Scientist: A phenylalanine sits in a loop at the very end of our target, the GntR-type helix-turn-helix domain of the uncharacterized transcriptional regulator Mb0601 from Mycobacterium bovis. A 77-residue minibinder lies against it and the neighbouring helices.

The target: RSVPEEVFEQIATDVLTGEMPPGEALPSERRLAELLGVSRPAVREALKRLSAAGLVEVRQGDVTTVRDF

The starting binder: PPDPFAEFYRLYQASPPELQAQLKREFKENYRRAEARWQEARRRGRAEGTEEEVLRVLTEGVLADLIERGLARLAAQ

The predicted pose of the binder on its target:
């Protein structure tokens, strides 16, 4: 499996379980890359996929938040 | 209309720790399985829709199945 797919799965799990609560901002791409031990491009691709799946929203200024469901 | 993300979130929060662990594990397993099926369809040239549409549908489908199973397990307790 690709690194972006692994990152997607991990963050999606954290969102769905409430470890990353609805409406809250995610850590920055750089912070996520540090926390997960992966490259920033892999995080960026995973965040794009998370937005497409309806789990997060990418806001102006590159802030990503968990959808407020 | 029902929001599978909101439903799963509520189910998870209402579940005891053992069921929470099971739901988390099953999400990962079932998502990987659904993704593999989609990748196979794509290799055969039979995948339709944008990646965005597919990812949303895959994720929602996995959650719907887990919600049904999780509610049944919670009721059995």
């Amino acid at each position: 499996r690709s690194v972006p797919e692994e990152v997607f799965e991990q963050i999606a799990t954290d969102v769905l379980t409430g470890e990353m609560p609805p409406g809250e901002a995610l850590p920055s791409e750089r912070r996520l890359a540090e926390l997960l031990g992966v490259s920033r491009p892999a995080v960026r691709e995973a965040l794009k996929r998370l937005s497409a799946a309806g789990l997060v929203e990418v806001r102006q200024g590159d802030v990503t938040t968990v959808r407020d469901f | 209309p029902p929001d599978p993300f909101a439903e799963f979130y509520r189910l998870y929060q209402a579940s005891p720790p053992e069921l929470q662990a099971q739901l988390k594990r099953e999400f990962k397993e079932n998502y990987r399985r659904a993704e593999a099926r989609w990748q196979e369809a794509r290799r055969r040239g039979r995948a339709e829709g944008t990646e965005e549409e597919v990812l949303r549908v895959l994720t929602e489908g996995v959650l719907a199945d887990l919600i049904e199973r999780g509610l049944a397990r919670l009721a059995a307790q």

Colleague: The structures and changes in binding we discuss are all computed, not measured. Each variant mutates the binder and is compared with the template, the best design so far.

Scientist: Binder K28, in helix 2, lies against target E9 and T13. What does K28→Q do?

Colleague: Predicted affinity is essentially unchanged, so the template keeps lysine. Glutamine still meets target E9 and hydrogen-bonds to T13, apparently an even trade.

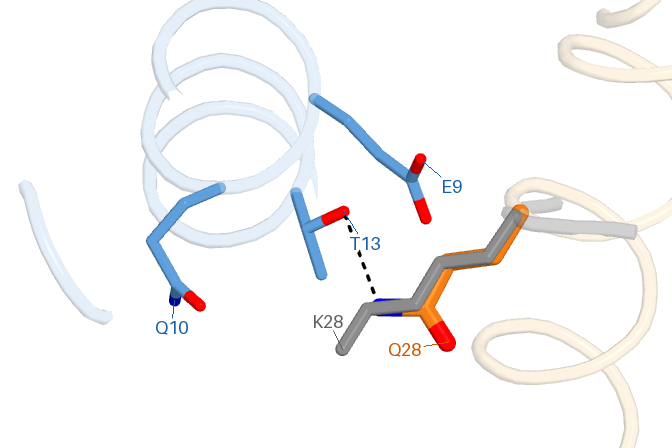
K28→Q near target E9, Q10 and T13, with the old side chain gray, the new one orange and target residues blue. In every panel, a dashed line is a polar contact in that particular model; the discussion ignores those that don't recur across predictions.

Scientist: In helix 1, binder Y9 touches target G18, P22 and that terminal phenylalanine, F69. What about Y9→N?

Colleague: It is predicted to improve binding and becomes the template. Asparagine stays against target F69 and hydrogen-bonds to the L16 backbone, which may repay the lost ring contacts.

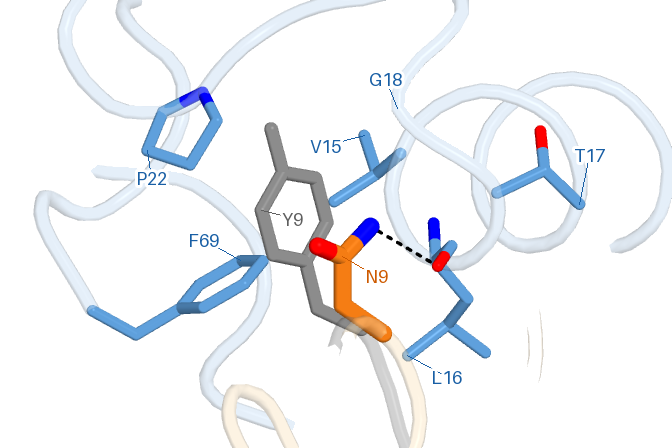
Y9→N near target L16, G18, P22 and F69.

Scientist: And A6→G + N9→Y + K28→L + L55→A? Binder A6 and N9 touch target F69, K28 touches target T13, and L55 in helix 3 meets target R49, A52 and A53.

Colleague: Predicted affinity falls. Glycine and alanine only graze the target, tyrosine lacks the asparagine's hydrogen bond, and L28 rests on target F8 and E9. Lost packing may contribute, but no mutation can be singled out.

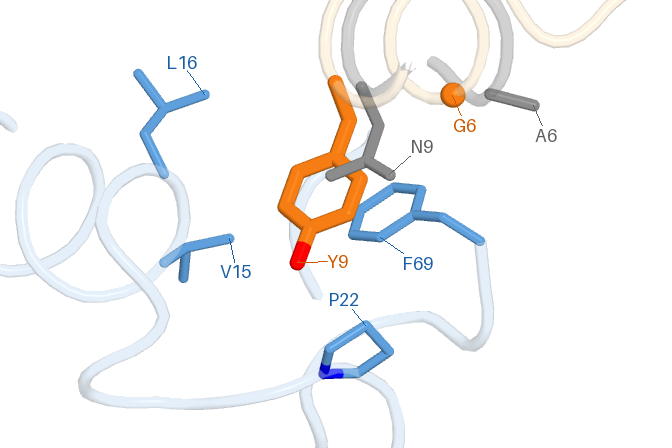
N9→Y and A6→G near target L16, P22 and F69, with the old binder overlaid on the new pose.

Scientist: Binder F5 nestles against target G54, L55, R67 and F69. How does F5→P fare?

Colleague: The modelled interaction gets much weaker. Proline retains only target L55 and F69, and the binder shifts. In this background, the aromatic ring seems to help seat helix 1.

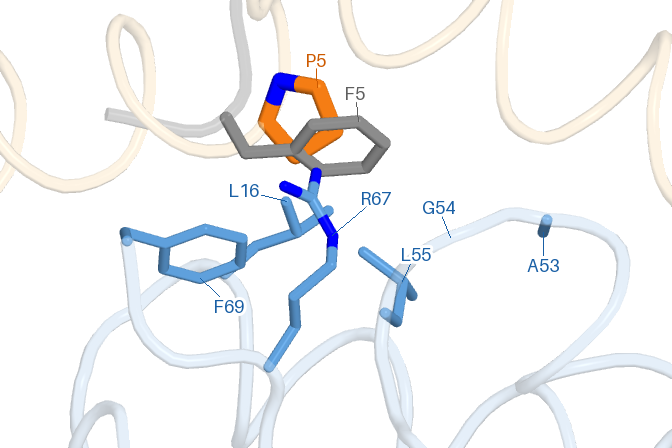
F5→P near target G54, L55, R67 and F69.

Scientist: Take F5→N + Y12→L + Y31→V + R32→D. Besides F5's patch, this involves binder Y12 on target T17, Y31 on target F8, and R32's salt bridge to target E9.

Colleague: Predicted affinity falls steeply, and no reliable placement emerges. Removing three aromatics and putting an acid near target E9 could both hurt, but there are no contacts to judge by.

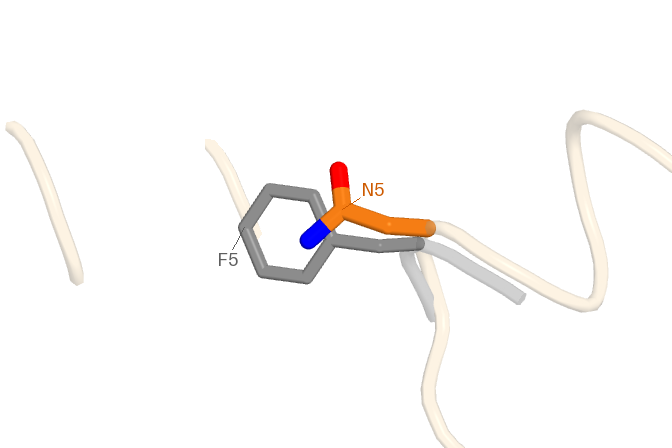
F5→N, with the old binder overlaid on the new pose and no target residue near enough to draw.

Scientist: What of A6→M + R32→W? Binder A6 touches target F69, while R32 pairs with target E9 but sits beside the target's positive R1.

Colleague: The modelled interaction gets stronger, and both mutations join the template. Methionine lies against target F69. Tryptophan spreads over target R1, E5, F8 and E9, hydrogen-bonding to E9. Broader packing and less repulsion plausibly help, though either mutation could contribute.

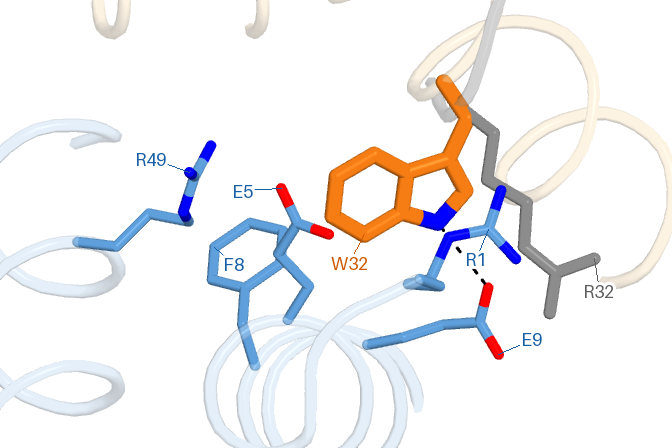
R32→W near target R1, E5, F8 and E9.

Scientist: With binder W32 covering that patch and E52 touching target A52, what does W32→R + E52→V do?

Colleague: It is predicted to impair binding severely. Valine still meets target A52, but arginine reaches only the like-charged target R1. Losing the tryptophan's coverage is a likely cause, though it is not isolated.

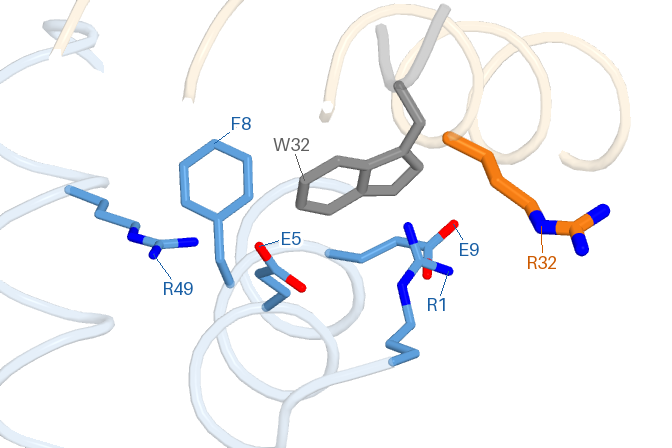
W32→R near target R1, E5, F8 and E9.

Scientist: Consider F5→P + W32→R + E35→L + L55→A. Binder F5 now touches target V15, L16, L55, V66, R67 and F69. Near W32, binder E35 pairs with target R49, and binder L55 meets target A52.

Colleague: Predicted affinity drops sharply, with no dependable binding arrangement. Altering contacts on all three helices may remove too much support.

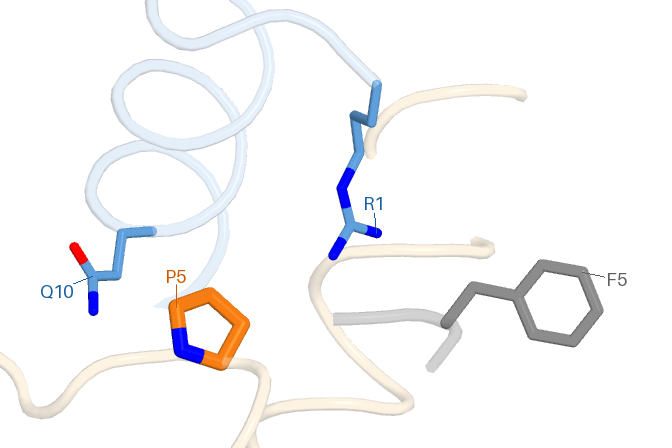
F5→P with target R1 and Q10, the old binder overlaid on the new pose.

Scientist: And F5→Y + M6→L + K28→R + R56→Q? Binder F5 and M6 share target F69, K28 touches target E9 and T13, and R56 touches target G54 and makes a backbone hydrogen bond with target A52.

Colleague: The modelled interaction is far weaker. Tyrosine hydrogen-bonds to the target A53 backbone but loses V15, V66 and R67, while binder L6 and Q56 make only glancing contact. Looser packing may outweigh R28's new salt bridge to target E9.

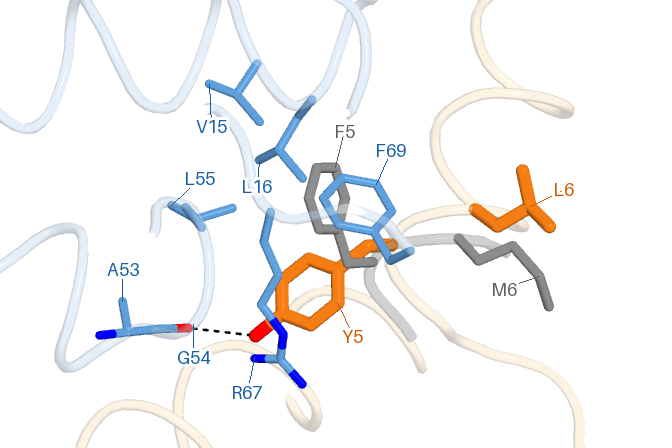
F5→Y and M6→L near target L16, A53, L55 and F69.

Scientist: What about F5→P + E35→L, replacing the ring beside target F69 and the salt bridge to target R49?

Colleague: The pair is predicted to impair binding greatly, and the binder's position becomes uncertain. Losing both interactions may be responsible, but their shares are unclear.

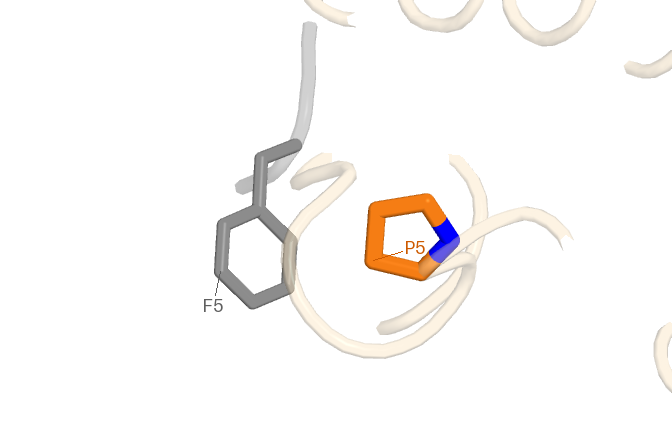
F5→P, with the old binder overlaid on the new pose and no target residue within drawing range.

Scientist: Next is N9→H + W32→R + E52→V + L71→R. Binder N9 bonds to the target L16 backbone, W32 covers the target's N-terminal end, E52 meets target A52, and L71 has no lasting contact.

Colleague: There is a large fall in predicted affinity. Histidine touches target P22 and F69 without that bond, valine skims target A52, and binder R71 finds no steady partner. R32 pairs with target E9 but again sits near target R1, so a salt bridge apparently cannot cover the combined losses.

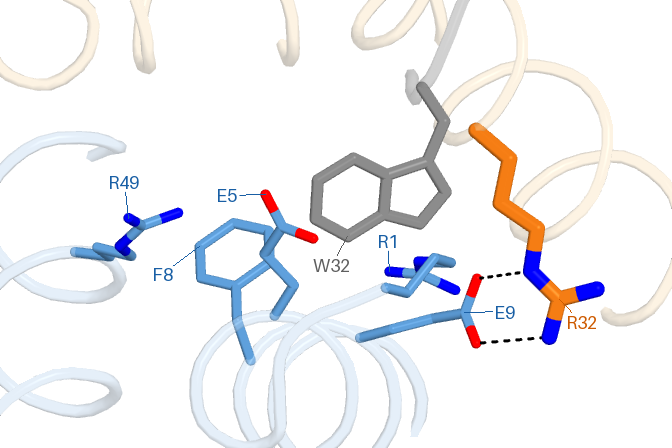
W32→R beside target R1, E5, F8 and E9.

Scientist: Binder Y31 leans on target F8 and hydrogen-bonds to target R49. What happens with Y31→E?

Colleague: The modelled interaction weakens greatly. Glutamate still touches target F8, but forms neither a hydrogen bond nor a salt bridge with R49. The position probably needs tyrosine's reach and flat surface.

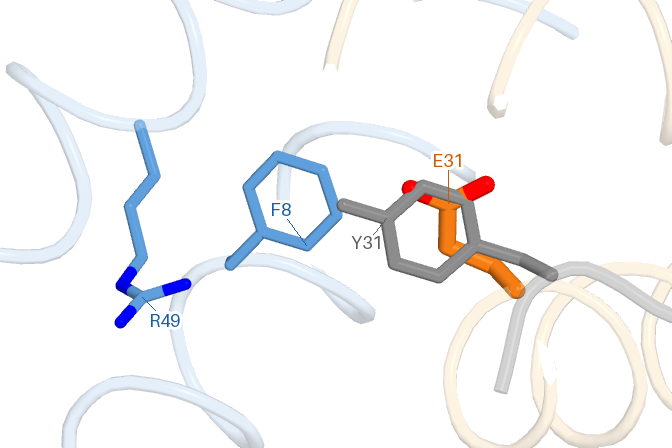
Y31→E near target F8 and R49.

Scientist: How about F5→P + M6→A + W32→R + L55→A? These binder residues cover the target's F69 patch, its N-terminal end and its A52.

Colleague: Predicted affinity falls, and the binder docks differently. P5 and A6 still touch target F69, but R32 pairs with target E6, and A55 moves to target E45 and A46. The larger hydrophobic groups may have helped hold the earlier orientation.

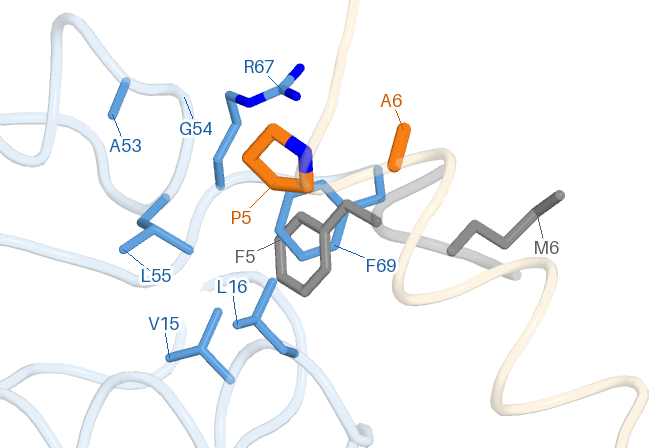
F5→P and M6→A near target G54, L55 and F69.

Scientist: And M6→A + N9→Y + K28→L + E52→V? Binder M6 and N9 meet target F69, K28 meets target E9 and T13, and E52 meets target A52.

Colleague: This is predicted to impair binding heavily, and the binder slides. Alanine and valine hardly reach the target, Y9 lies on target L16, P22 and F69, and L28 exchanges target T13 for F8. The thinner contacts and displacement may both matter.

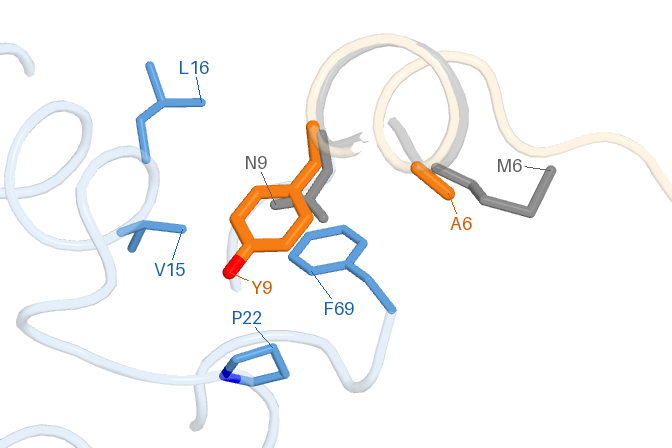
N9→Y and M6→A near target L16, P22 and F69, with the old binder overlaid on the new pose.

Scientist: Binder Y12 rests on target T17. What does Y12→D do?

Colleague: Predicted affinity plunges, leaving no trustworthy pose. A short, charged side chain probably cannot replace the ring's packing and is costly to shield from water.

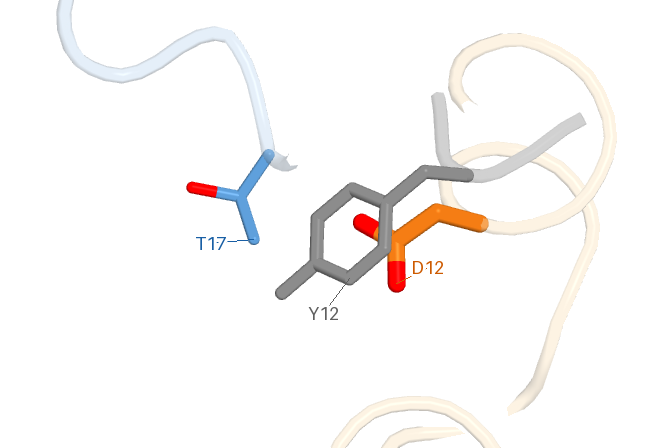
Y12→D near target T17.

Scientist: Then F5→P + N9→Y + E51→P + L55→A? Binder F5 fills the patch between target L16 and F69, N9 bonds to the target L16 backbone, E51 has no stable contact, and L55 touches target A52.

Colleague: Predicted affinity rises slightly, making this the template. P5 touches target L55 and F69, Y9 covers target G18, P22 and F69, P51 brushes target R49, and A55 meets target A52 and A53. Binder K24 also gains a salt bridge to target E19. The contacts do not explain why mutations seen in poorer variants are tolerated here. Only E51→P is new, and it is never tested alone.

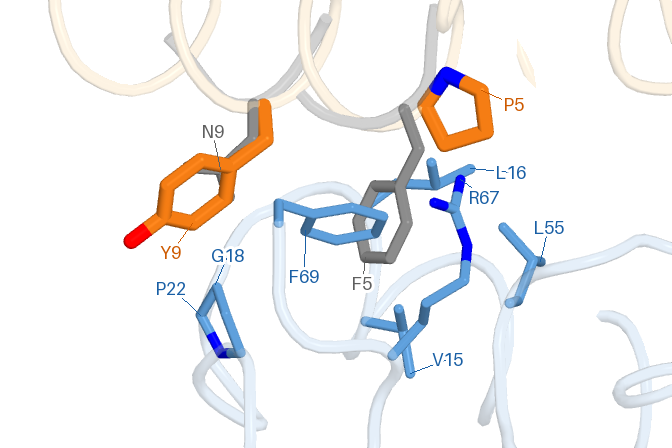
F5→P and N9→Y near target G18, P22, L55 and F69.

Scientist: Which design is best overall?

Colleague: That one, with predicted binding far stronger than the start. Its net changes are F5→P + A6→M + R32→W + E51→P + L55→A.

Its sequence: PPDPPMEFYRLYQASPPELQAQLKREFKENYWRAEARWQEARRRGRAEGTPEEVARVLTEGVLADLIERGLARLAAQ

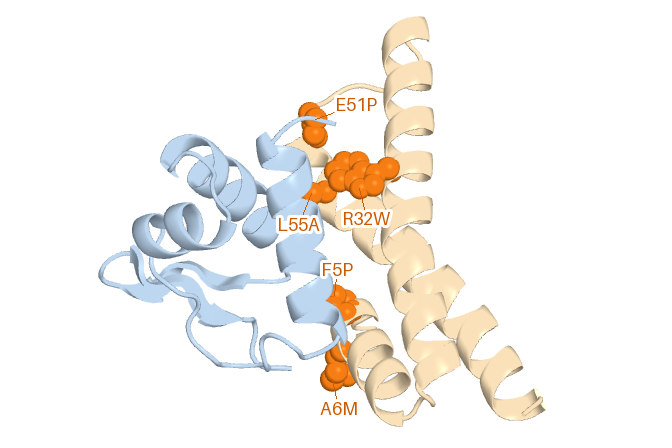
The final complex, target pale blue and binder pale orange, with side chains that differ from the start as orange spheres.

Scientist: So what does this target want from a binder?

Colleague: The predictions favor aromatic side chains along the target's first helix: binder Y12 on target T17, Y31 on target F8, and W32 across target R1, E5, F8 and E9. They favor W32 together with binder M6 on target F69. Binder F8, F27 and L63 surround target L16, though none is varied.

Other positions depend on context. As single changes, phenylalanine beats proline at binder position 5 and asparagine beats tyrosine at 9, yet the best combination carries P5 and Y9. Position 28 accepts lysine or glutamine. The predictions argue against acids at binder positions 12 and 31 and, from combined mutations only, against returning arginine to position 32 beside target R1.